# Side-chain changes in a minibinder against 7,8-dihydroneopterin aldolase

This site on 7,8-dihydroneopterin aldolase from Pasteurellaceae mixes aromatic and aliphatic side chains with charged ones. A binder, here a 67-residue minibinder, must cover nonpolar surface without leaving polar groups stripped of water and unpaired. All structures and effects on binding described here come from computation, not experiment.

Target sequence: MTDKVFIHELTAFASIGAYEWEHTIKQRLVFNIEMAWDFSRTVADDDVQYCLNYAEVSQKILDFVENTPFKLVETVAYRVAELLQHEFGVKSLRIELHKPKAVAQSSSVGVIVER

Starting binder: NGPDPGDTPEIREIKERNRPKYMPIFRKLADEGKEKEIESFFNIIRALKPEEEAEEIIEELKRAYQQ

Each mutant changes only the binder and is built from, and compared with, the best design so far, called the reference.

## 1. I25→L, E37→W, A47→F

Binder I25 rests against target W21 and I25, and binder A47 against target P100. Binder E37 contacts target Y19 and hydrogen-bonds to target W21. The mutant seems, in the prediction, to bind far less strongly than the reference. It cannot be placed reliably, so contacts offer no explanation, although tryptophan lacks glutamate's hydrogen-bond acceptors.

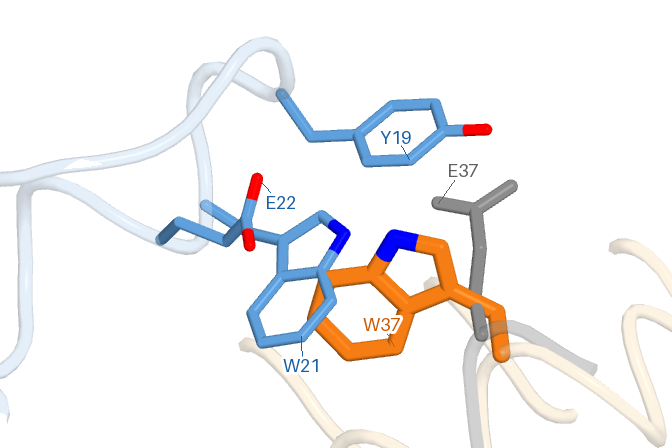
E37→W overlaid on the reference pose near target Y19, W21 and E22, with the old side chain gray, the new one orange and target residues blue. Dashes in these pictures mark polar contacts in a single prediction; some don't hold up in repeat predictions, and the text doesn't count them.

## 2. L29→Q, F41→M, I44→K

Binder L29, F41 and I44 all touch target W21, and the latter two also reach target I25. Predicted binding is much worse than the reference's. No dependable complex emerges; placing an amide and a charge in this hydrophobic cluster is a plausible cause.

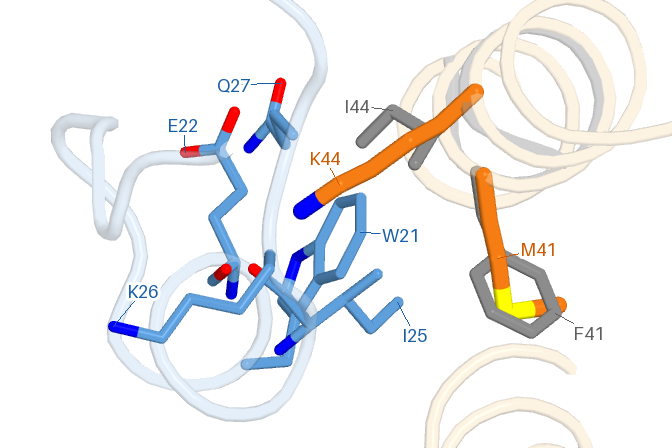
I44→K and F41→M overlaid on the reference pose near target W21, I25 and Q27.

## 3. L29→V, A47→E

Binder L29 meets target W21, and binder A47 meets target P100. Binding is expected to deteriorate. Binder E47 forms a salt bridge with target R28, and binder V29 still reaches target W21. However, binder Y22 loses target I25 and binder I25 loses target W21, suggesting that looser helix 1 packing outweighs the new ion pair.

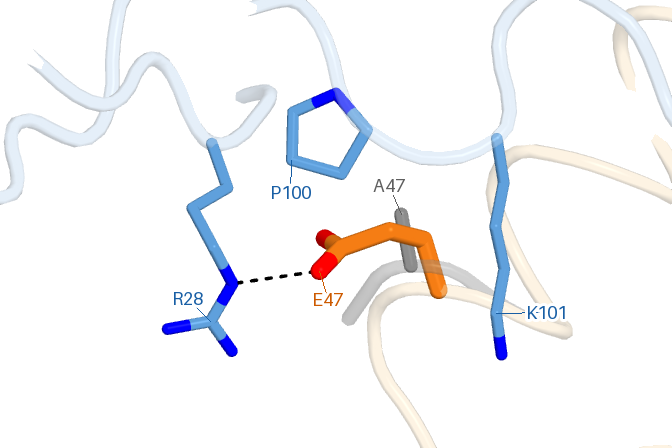
A47→E beside target R28, P100 and K101.

## 4. I44→M, R46→K, A47→G

Binder I44 lies against target W21, I25 and Q27, binder R46 grazes target K101, and binder A47 touches target P100. Next to the reference, the mutant is predicted to bind far worse. Its placement is uncertain. Losing the branched shape of isoleucine may matter, but no change is isolated.

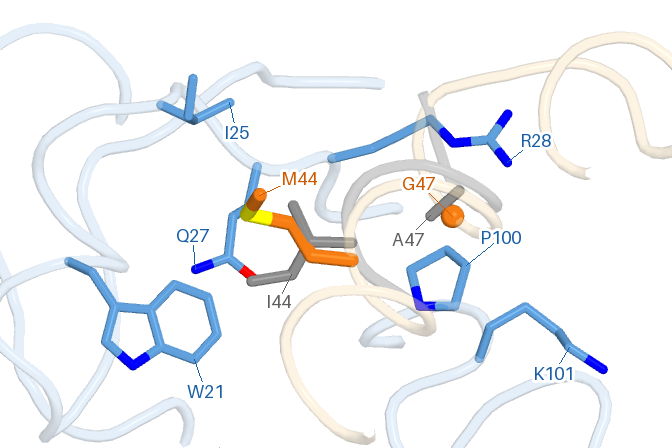
I44→M and A47→G beside target W21, I25, R28 and P100.

## 5. E37→D, R46→V, L48→H

Binder E37 hydrogen-bonds to target W21, binder R46 skirts target K101, and binder L48 contacts target F13. Computed affinity trails that of the reference by a wide margin. The bound geometry is unresolved, though aspartate may be too short to preserve the hydrogen bond.

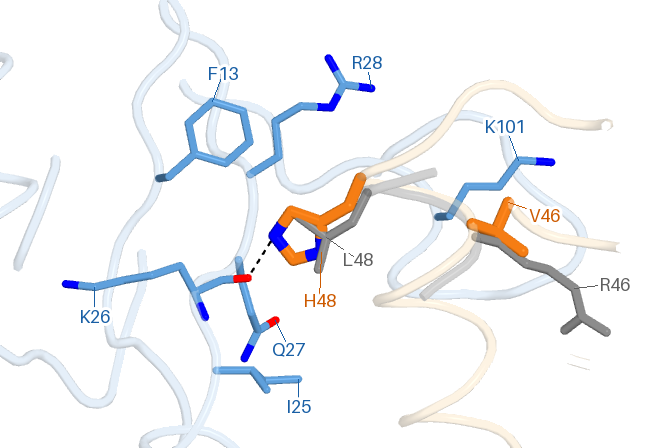
L48→H and R46→V beside target F13, K26, R28 and K101.

## 6. Y22→V, L29→I, I44→Q

Binder Y22 touches target I25, binder L29 touches target W21, and binder I44 spans both. The modelled mutant appears to bind much less strongly than the reference. No convincing arrangement is found. As in mutant 2, a polar residue at binder position 44 may suit these nonpolar neighbours poorly.

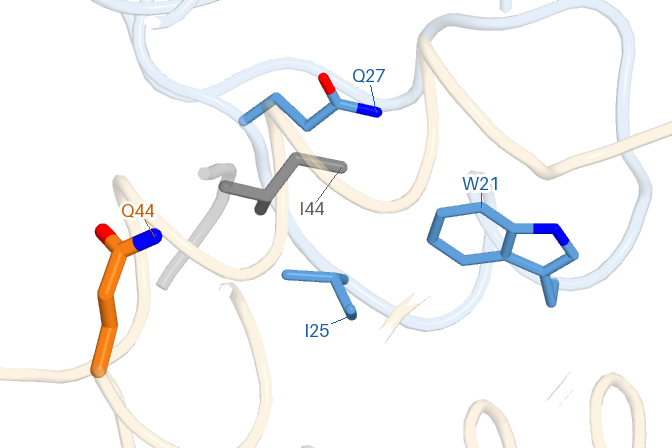
I44→Q overlaid on the reference pose near target W21, I25 and Q27.

## 7. E37→I, N43→D

Binder E37 sits against target Y19 and W21, while binder N43 only brushes target K101, A102 and A104. Computed binding is far worse than the reference's. The new contacts are uncertain, but isoleucine's inability to hydrogen-bond with the target indole may contribute.

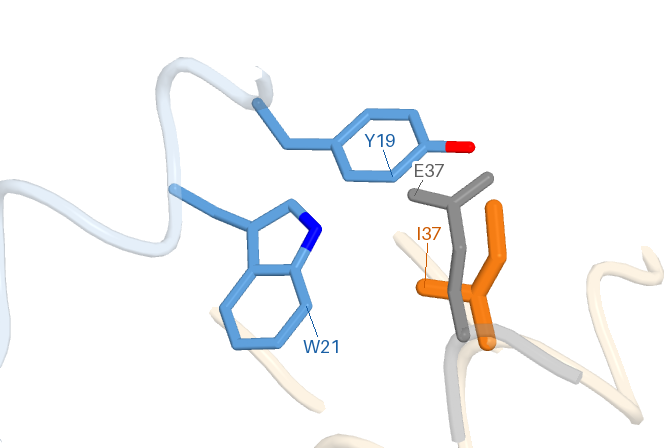
E37→I beside target Y19 and W21.

## 8. E37→Y, N43→I

The same helix 2 positions change, one facing target Y19 and W21, the other near target A104. Predicted binding deteriorates sharply. No trustworthy complex is available, though tyrosine's hydroxyl seems unlikely to sit where the carboxylate does.

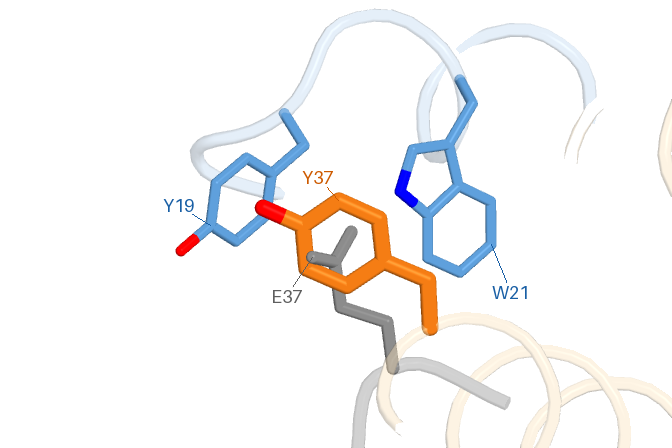
E37→Y beside target Y19 and W21.

## 9. F41→E, N43→V, A47→I

Binder F41 covers target W21 and I25, binder N43 lies near target A104, and binder A47 touches target P100. Compared with the reference, the mutant is expected to bind much worse. Its orientation is undetermined; burying a carboxylate at binder position 41 or crowding position 47 could be responsible.

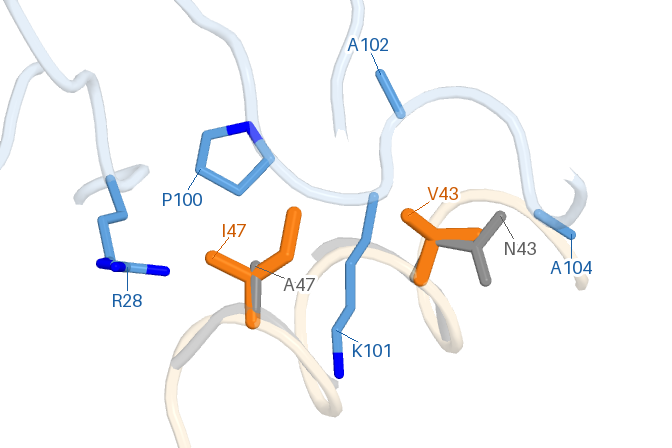
A47→I and N43→V overlaid on the reference pose near target R28, P100 and A104.

## 10. A47→G, L48→N

At the end of helix 2, binder A47 contacts target P100 and binder L48 contacts target F13. Predicted affinity exceeds that of the reference, and both changes carry forward. The backbone of binder G47 hydrogen-bonds to target R28, while binder N48 bonds to the backbone of target K26 and R28. Binder N43 and R46 also settle against target A104 and K101, respectively.

Glycine may allow a closer approach, letting the asparagine amide pair with exposed main chain. A47→G also occurs in mutant 4, so its value may depend on the surrounding residues.

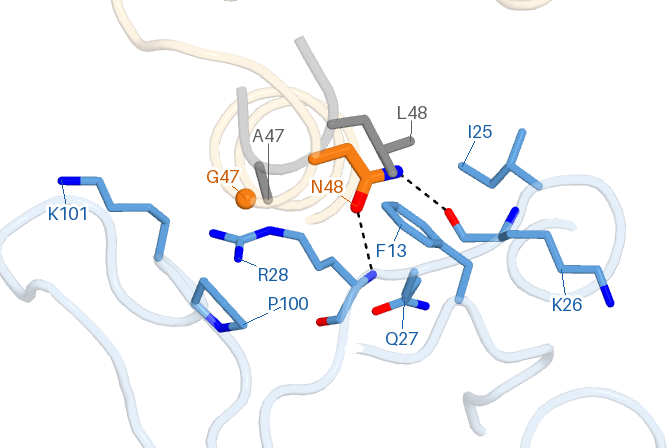
L48→N and A47→G beside target F13, K26, R28 and P100.

## 11. Y22→L, L29→A

On helix 1, binder Y22 leans on target I25 and binder L29 on target W21. The prediction suggests weaker binding than the new reference's. Binder L22 scarcely reaches target I25, binder A29 makes no lasting contact, and binder I25, E37 and F41 each lose some packing. The smaller side chains probably leave the hydrophobic cluster underfilled.

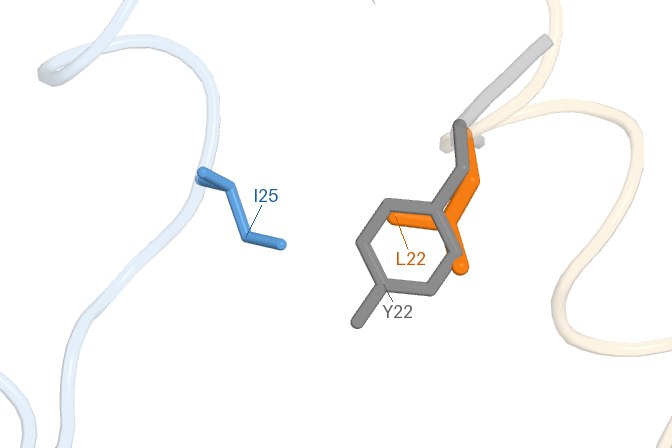
Y22→L beside target I25.

## 12. R46→W, N48→S

Binder R46 lies along target K101, and binder N48 hydrogen-bonds to the main chain of target K26 and R28. Modelled binding is much worse than the reference's. No clear binding mode results. Serine may be too short to replace the amide, although the bulky tryptophan could also interfere.

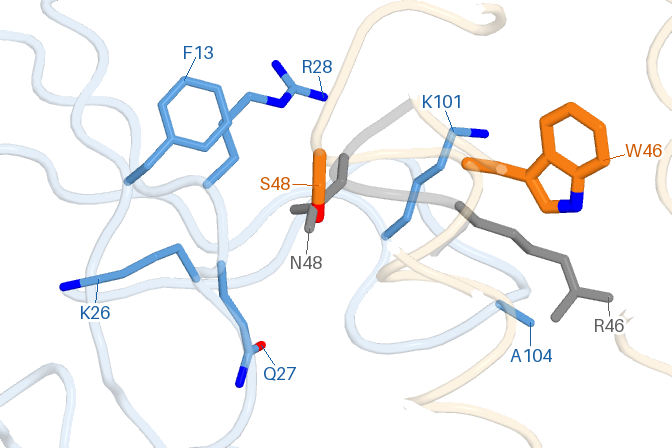
N48→S and R46→W beside target K26, R28 and K101.

## 13. D4→K, F41→L, K49→L

Binder F41 touches target W21 and I25, whereas binder loop residues D4 and K49 have no persistent target partners. Binding is predicted to improve, and this mutant becomes the reference. Binder L41 retains only target W21, and both loop positions remain unengaged. Binder I11 and I14 now reach target F13, and binder I14 also meets target K26. Leucine may let helix 1 settle closer, but indirect effects of the loop changes cannot be excluded.

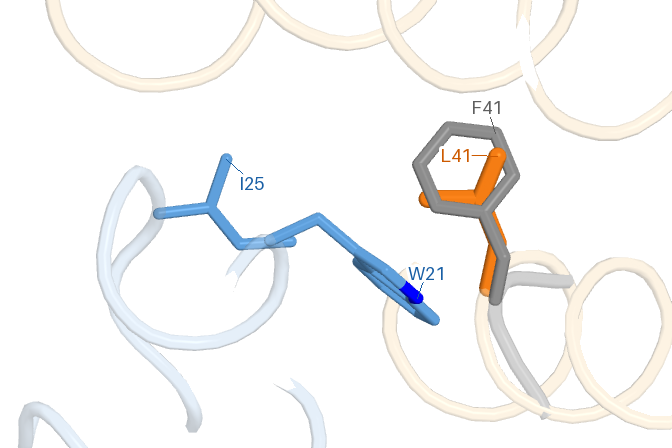
F41→L beside target W21 and I25.

## 14. K21→V, I25→W, E37→F

Binder K21 contacts target I25, while binder I25 and E37 contact target W21, the glutamate with a hydrogen bond. Next to the reference, the mutant is computed to bind far worse. Binder V21 and W25 reach target T24, and binder F37 touches target Y19 and W21 without the hydrogen bond. Binder L29 loses target W21, and binder I44 loses target I25, so the large rings may displace established packing.

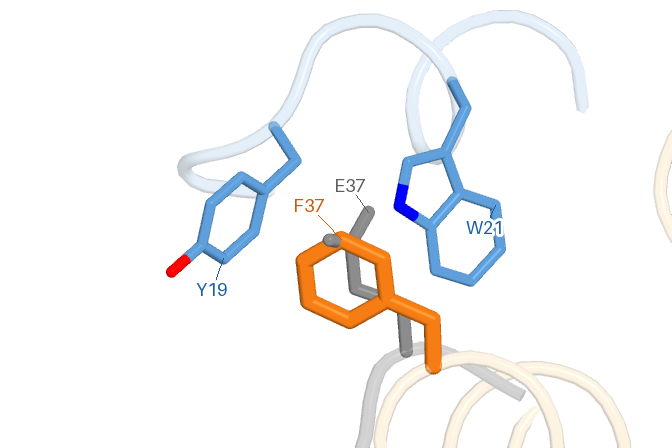
E37→F beside target Y19 and W21.

## 15. I11→V, K21→L, S40→Q

Binder I11, K21 and S40 touch target F13, I25 and W21, respectively. Predicted affinity roughly equals that of the reference, which is retained. Those contacts persist, binder Q40 adds target Y19 and a hydrogen bond to target E22, and binder R17 bonds to the backbone of target T24. These bonds may only repay the cost of displacing water.

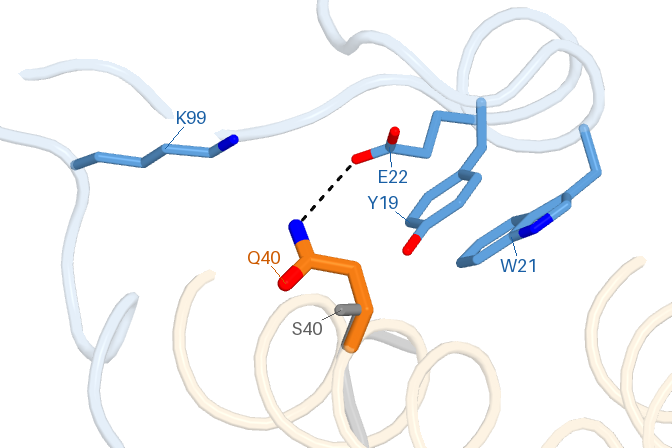
S40→Q beside target Y19, W21 and E22.

## 16. K21→Y, I25→Y, N43→L

Binder K21, I25 and N43 rest on target I25, W21 and A104, respectively. The modelled mutant seems to bind far less strongly than the reference. Both tyrosines reach target T24, with binder Y25 hydrogen-bonding to it. Yet binder L43 only skims its target loop, binder I44 loses target I25, and binder R46 loses target K101. Bulk on helix 1 may lever helix 2 away.

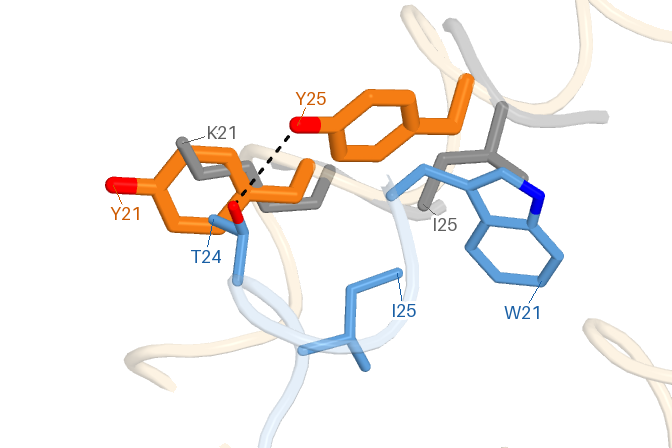
I25→Y and K21→Y beside target W21, T24 and I25.

## Design preferences at this site

The best design is mutant 13, carrying D4→K, F41→L, A47→G, L48→N and K49→L. It is predicted to bind far better than the starting binder, with a confidently modelled interface.

Final binder: NGPKPGDTPEIREIKERNRPKYMPIFRKLADEGKEKEIESLFNIIRGNLPEEEAEEIIEELKRAYQQ

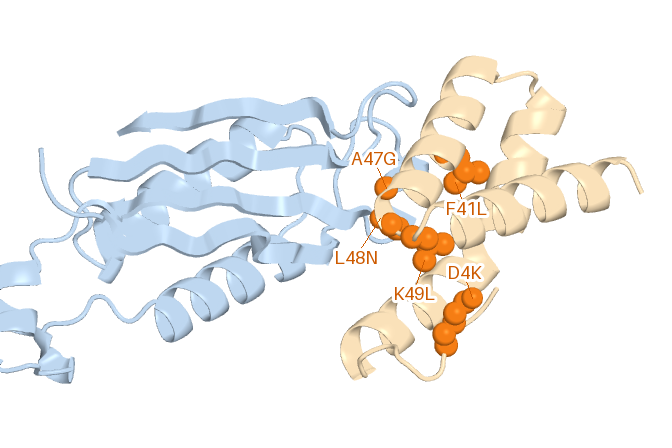
The final complex, with the target pale blue, the binder pale orange and side chains that differ from the start as orange spheres.

The predictions favor a nonpolar cradle around target W21 and I25, built from binder Y22, I25, L29, L41 and I44, with binder E37 hydrogen-bonding to the indole. They also favor binder G47 and N48 for hydrogen bonding around target K26 and R28, and aliphatic binder I11 and I14 over target F13. Binder positions 11, 21 and 40 appear to tolerate moderate changes.

Because the changes come in groups, individual preferences remain inferences. The predictions argue against replacing binder E37, shrinking positions 22, 29 or 48, placing polar side chains at 41 or 44, and adding large aromatics at 25. New salt bridges or hydrogen bonds appear not to compensate when packing loosens at several other positions.